The target is a bacterial DNA-binding protein, or possibly one domain of it: MSDSDDTVGQDFDEAVNMTAKQLSDWLETDESQSVGQDDGGESVGHRSGRHIVEILQKKKGERTDSDQEHMRKVVGYVHRHLAQRPDGDVTETRWRYSLMNWGHDPLKD

The starting design is an 82-residue minibinder: DFKAFLRDILKEAKDGLSEKAFQNLFYRASDAAAKGESLGSGASPATARRNSRRAYNFYQKWILEVGPETMSLRDYIRKELQ

Modelled complex:
Amino acid sequence: MSDSDDTVGQDFDEAVNMTAKQLSDWLETDESQSVGQDDGGESVGHRSGRHIVEILQKKKGERTDSDQEHMRKVVGYVHRHLAQRPDGDVTETRWRYSLMNWGHDPLKD
Amino acid sequence: DFKAFLRDILKEAKDGLSEKAFQNLFYRASDAAAKGESLGSGASPATARRNSRRAYNFYQKWILEVGPETMSLRDYIRKELQ
């Protein structure tokens, strides 16, 4: 349905408040890589971040069905994760680092 | 093991602890574990760091597959331990 595609795109643009460069640079940090699995594999969040960078670097008409499915996940994750914001300063918390892997830095809100 | 980590968090939580306070406890325990610290006796620093990473995988599964509107994090942990 075109309404759901338009809504997903708008929600994604609001949820992802980091630029492709900001997110790409973040994904190279130890902090970004420290959240998730420790089996030598890439975490779900870090893989998500790389996919988000790819989406941000495309023209909107080049987004695939797989990209749109991921965009829906990103919106859902960001909204639910923000609702679980812990008390206190979140600057150096794994809660914030996890959210940033999904393209949203709560300190920019 | 990771279930022991979850049991330690439930034990540290008091009866009547709000869901928000419980989530804060979970986050603090996970942040401490990332530094090699543990709530329980005997966990090595390497085990603690492994548990911290597993905690965020577990948390992401809760957010993505269930959601806080369906089940609290505390109840999700209880379900995992049963």

The site on the target combines helical residues, including Y77, R80, H81, Q84, R94 and W95, with loops around G36 and D87. The binder faces it with its second and third helices. Every structure and outcome here comes from a computer's assessment of the interface, not from measurement. Each mutant is compared with the best design so far, called the template.

Does Y27W, in helix 2, push affinity up or down?

Prediction: Up. Tyrosine lies against target P86 and W95 and hydrogen-bonds to the Q84 backbone. Tryptophan instead meets target H81, R94 and W95, so its larger ring probably fills the space between them better. Nearby, binder Y56 trades target R94 and W95 for G36. Y27W joins the template.

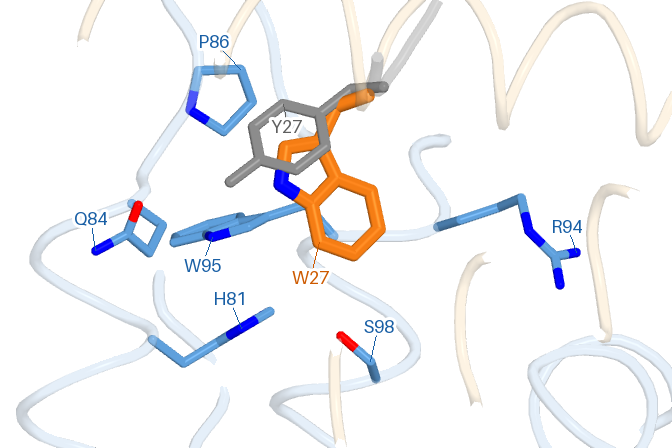
Y27W, with the old side chain gray, the new one orange, and target residues including H81, R94 and W95 blue. These views use one predicted model apiece and draw its polar contacts as dashes; the discussion ignores those that don't recur across predictions.

What's the binding outcome of D31L, a turn further along?

Prediction: A large reduction. Aspartate touches target T93 and hydrogen-bonds to the R94 backbone. With leucine, the binder cannot be placed reliably, perhaps because a hydrocarbon side chain cannot accept that bond.

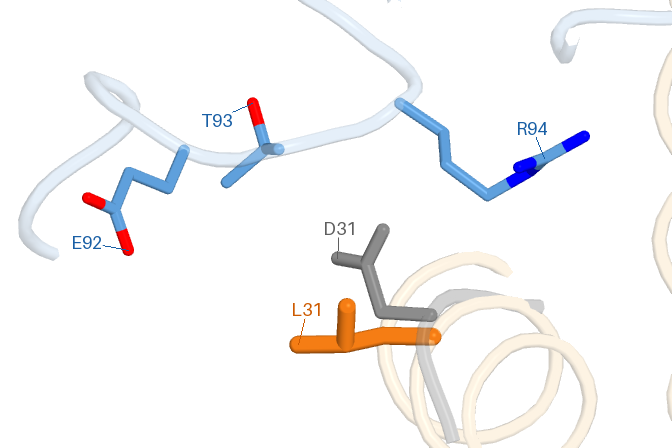
D31L beside target E92, T93 and R94.

Would you expect N24Y in helix 2, with I63M in helix 3, to destabilise the complex?

Prediction: Yes, severely. Binder N24 hydrogen-bonds to the side chain and backbone of target D87, whereas tyrosine only grazes P86. Methionine keeps isoleucine's contacts with target Y77 and R80, making N24Y the likelier cause, though neither mutation is tested alone.

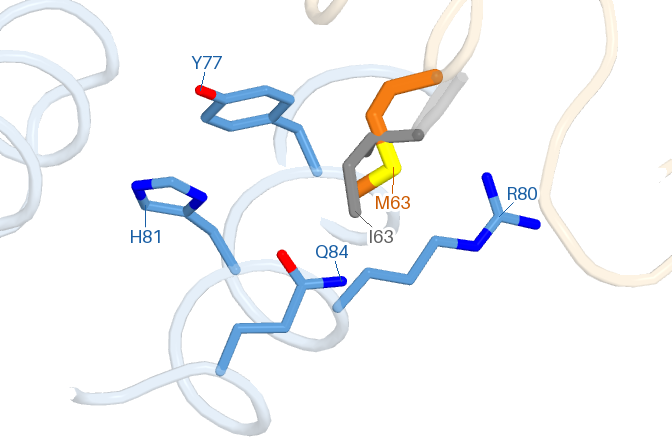
I63M with target Y77, R80, H81 and Q84.

Which way do W27K, R53M and Q60T together move affinity?

Prediction: Far down. In the template, W27 sits among target H81, R94 and W95, binder R53 holds the target's G36–Q37 loop, and binder Q60 meets target V44, Y77 and W102. The mutant has no dependable bound structure, so the damage cannot be apportioned.

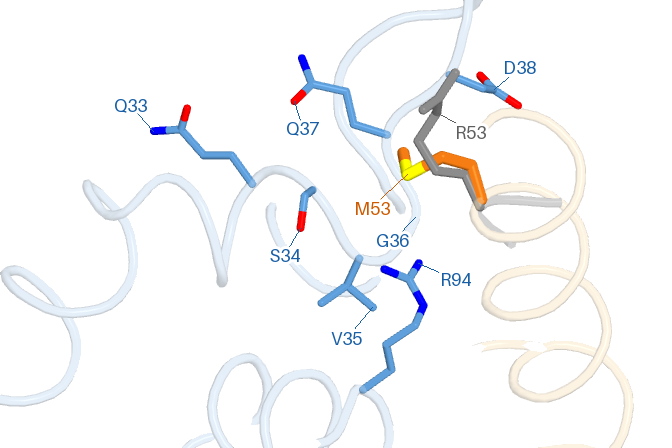
R53M, overlaid on the template's pose, near target G36, Q37 and D38.

What happens to binding with W27D and R50H?

Prediction: A steep drop, again without a trustworthy placement. Binder R50, in helix 3, has no lasting target contact, which points toward W27D. A small, charged aspartate is probably a poor substitute for a broad ring against target H81 and W95.

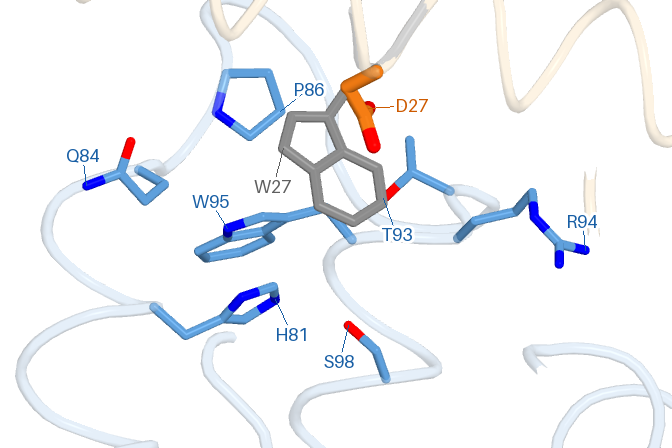
W27D, overlaid on the template's pose, among target H81, R94 and W95.

Would Y56M and Q60E, both in helix 3, destabilise the complex?

Prediction: No, it is likely much more stable. Methionine keeps tyrosine's contacts with target V35, G36 and S98 and adds R94. Glutamate keeps only Y77 of glutamine's target partners. Elsewhere, binder K20 gains a salt bridge to target D87, and binder W27 a hydrogen bond to the target's Q84 backbone. Flexible methionine may let the helices settle better, but the credit belongs to the pair, and both enter the template.

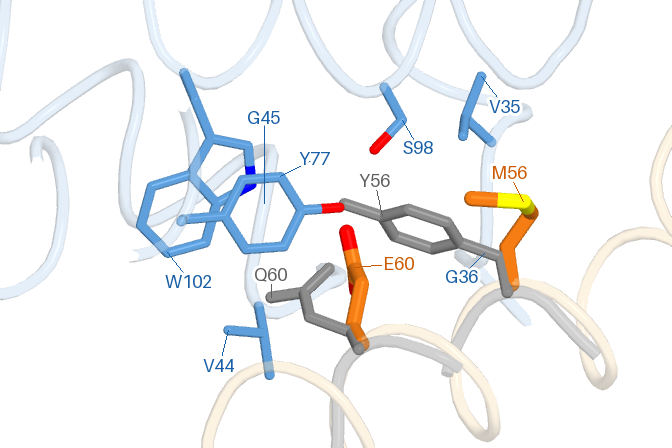
Y56M and Q60E with target V35, G36, Y77, S98 and W102.

Does Y59S, in helix 3, raise or lower affinity?

Prediction: It lowers it sharply. Tyrosine hydrogen-bonds to target H81 and rests against H81 and Q84, while serine appears too short to reach. Binder R53 and N57 also lose bonds to the target's G36–Q37 loop, suggesting that the ring helps seat the whole helix.

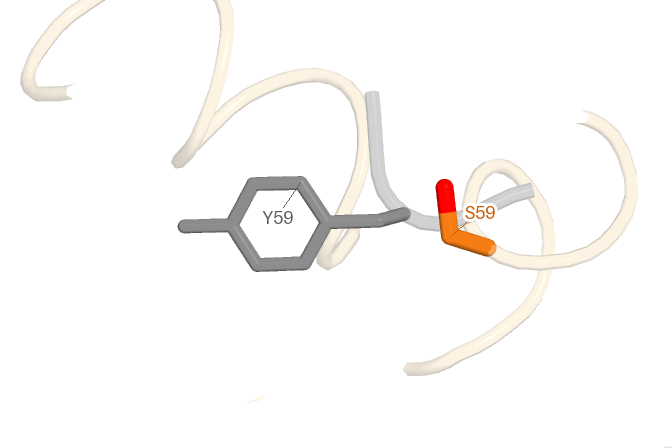
Y59S, with the template overlaid on the mutant's pose.

What's the binding outcome of I63V with E69N, in the loop after helix 3?

Prediction: A reduction. Valine preserves isoleucine's contacts with target Y77 and R80, but neutral asparagine gives up glutamate's salt bridge to R80. The lost charge pair is a plausible cause, although valine's smaller size may contribute.

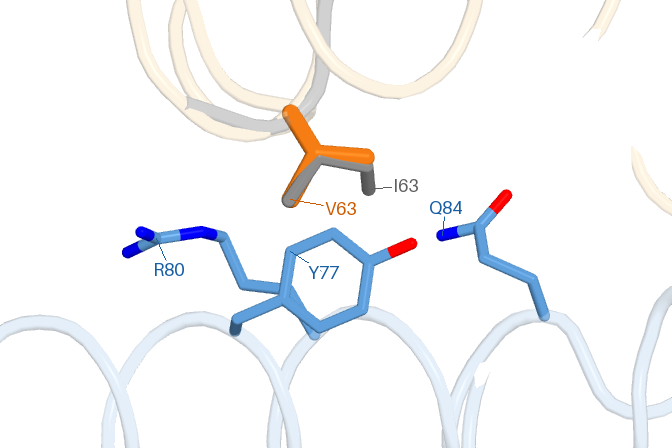
I63V beside target Y77, R80 and Q84.

Would you expect Q23V, M56Y and I63W to destabilise the complex?

Prediction: Yes, greatly. Valine, in helix 2, loses glutamine's hydrogen bond to target Q84. Tyrosine reaches target H81 and W95 but leaves G36, and tryptophan extends to target K73 and G76. The binder shifts and loses bonds to target D87, so the bulkier side chains may gain their contacts at the expense of overall fit.

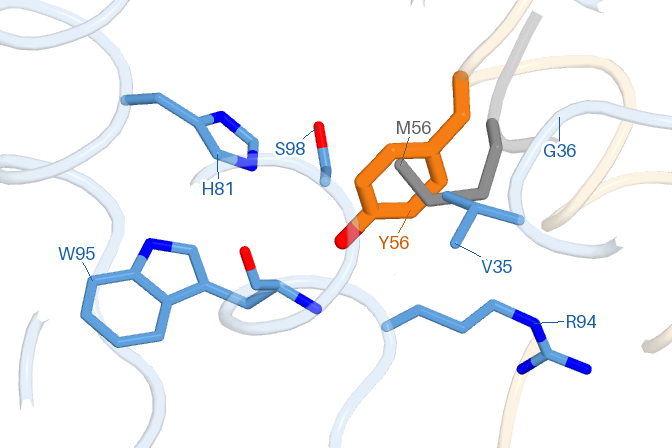
M56Y among target V35, H81, R94, W95 and S98.

Do D31S and M56E push affinity up or down?

Prediction: Down, by a lot. In this template, D31 both bonds to the backbone of target R94 and pairs with its charge, whereas serine only brushes it. Glutamate at 56 makes its own salt bridge to R94 but loses methionine's contact with target S98. Moving the negative charge apparently does not replace the original arrangement.

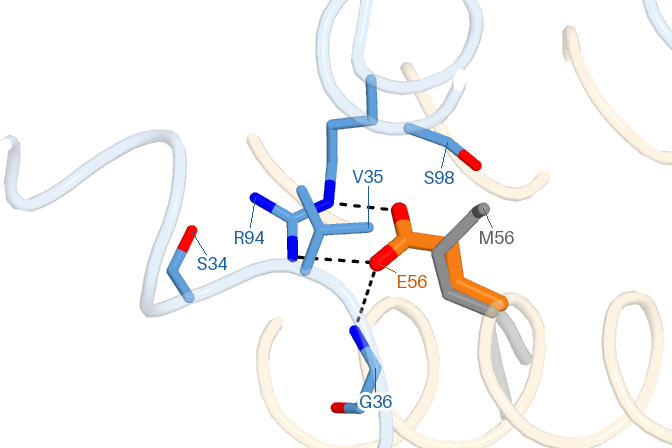
M56E with target V35, G36, R94 and S98.

What does D31W do to binding?

Prediction: It weakens it greatly. Tryptophan leans on target R94 but has neither aspartate's hydrogen bond nor its salt bridge, and contact with target T93 goes too. As with leucine, hydrophobic surface seems no substitute for these polar interactions.

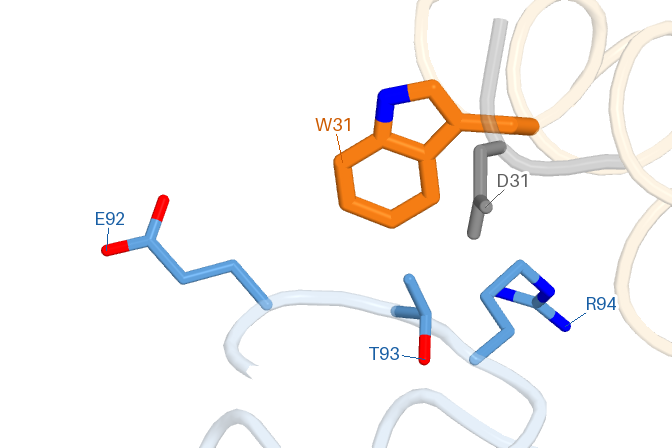
D31W beside target E92, T93 and R94.

Would Q23N destabilise the complex?

Prediction: No, stability likely stays about the same. The shorter amide packs less against target Q84 but still hydrogen-bonds to it, which may be enough. The template keeps Q23.

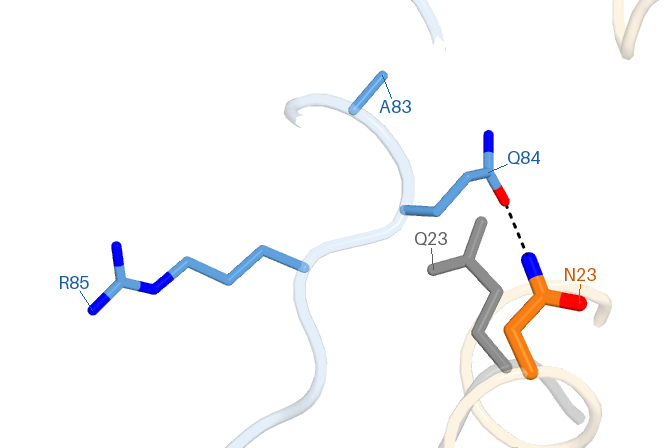
Q23N with target A83, Q84 and R85.

In which direction do D31Q and I63Y take affinity?

Prediction: Steeply down. The binder shifts, and residue 31 leaves target R94 for Q84 and P86. Tyrosine spreads onto target K73 and G76, while the binder's backbone bond from position 63 to target R80 disappears. Lost charge, added bulk or both could be responsible.

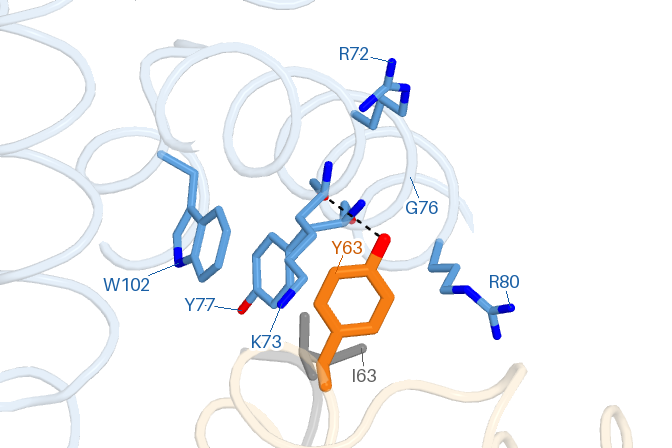
I63Y near target K73, G76, Y77 and R80, with the template overlaid on the mutant's pose.

What's the binding outcome of N57D, in helix 3?

Prediction: No meaningful shift. The side chain still touches target G36, and its hydrogen bond moves from the backbone of G36 to that of Q37. This loop seems to accept different small polar partners. The template is unchanged.

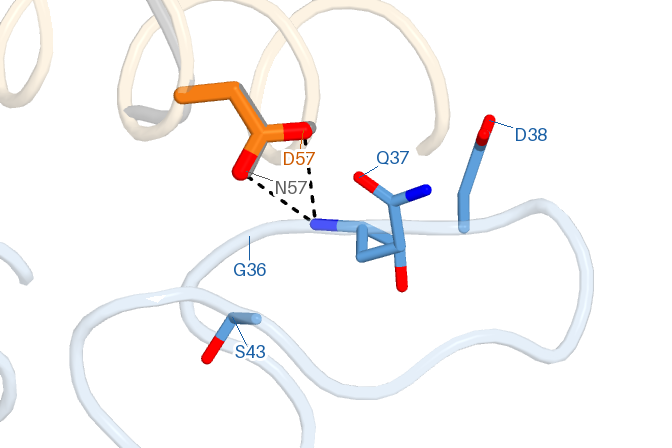
N57D beside target G36, Q37, D38 and S43.

Should we expect D31P with E69N to destabilise the complex?

Prediction: Yes, strongly. The binder's salt bridges to target R94 and R80 both vanish, with proline touching target E92 and Y97 instead and asparagine finding no steady partner. Proline, which lacks a backbone amide hydrogen, may also distort helix 2.

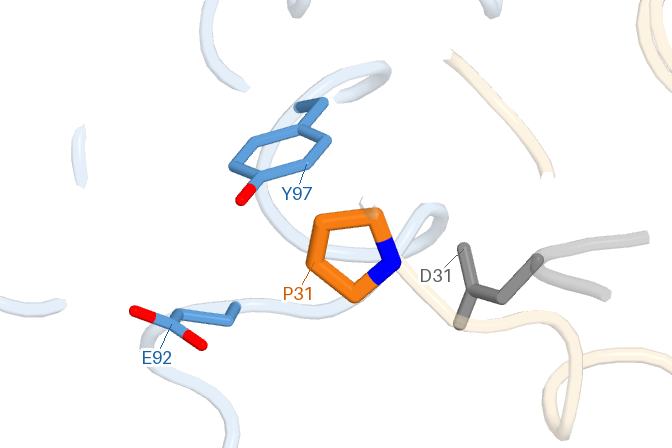
D31P near target E92 and Y97, with the template overlaid on the mutant's pose.

Do S30V in helix 2, plus R54H and N57S in helix 3, move affinity up or down?

Prediction: Up. Valine settles against target R94, which serine hardly reached. Histidine gives up arginine's salt bridges to target D38 and D39, and serine at 57 bonds to the backbone of target Q37 instead of G36. Better packing on R94 may help, but the contacts do not explain why losing the salt bridges is tolerated. All three mutations enter the template.

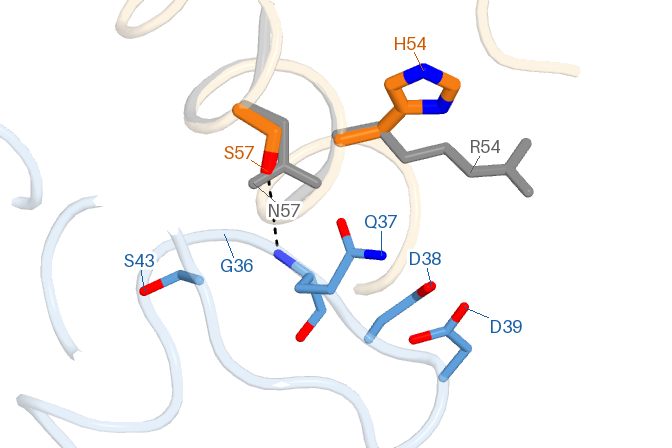
N57S and R54H with target G36, Q37, D38 and D39.

How does binding respond to N24Y, E60D and the loop mutation P68I?

Prediction: With a large reduction. Tyrosine lies against target P86 and D87 without asparagine's hydrogen bonds. Aspartate keeps glutamate's contact with target Y77 and adds a hydrogen bond, while isoleucine loses proline's contact with target R80. Both mutants containing N24Y fare badly, which casts suspicion on it without isolating it.

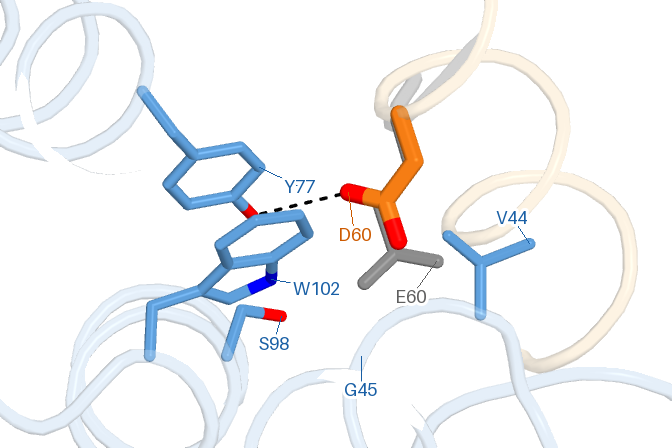
E60D among target V44, Y77, S98 and W102.

The best design overall carries Y27W, S30V, R54H, Y56M, N57S and Q60E, and is predicted to bind far better than the start, with a confidently modelled interface: DFKAFLRDILKEAKDGLSEKAFQNLFWRAVDAAAKGESLGSGASPATARRNSRHAMSFYEKWILEVGPETMSLRDYIRKELQ

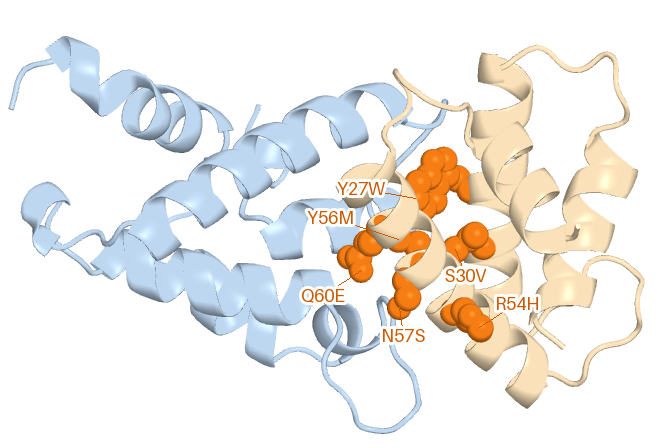
The final complex, with the target pale blue, the binder pale orange, and side chains that differ from the start as orange spheres.

So what does this target want from a binder? The clearest predictions, from single mutations, favor tryptophan at 27 against target H81, R94 and W95, aspartate at 31 to engage the backbone and charge of target R94, and tyrosine at 59 against target H81 and Q84. Binder positions 23 and 57 tolerate the similar polar side chains tried.

With less certainty, since these positions change in groups, the predictions favor valine at 30 and methionine at 56 around target R94, the latter paired with glutamate at 60 beside target Y77. They also favor asparagine at 24 to hydrogen-bond with target D87, and isoleucine at 63 and glutamate at 69 at target R80. They argue against replacing the aspartate at 31, shrinking 59 to serine, and probably against charge at 27 or large aromatics at 24 and 63, even where the added bulk makes new contacts.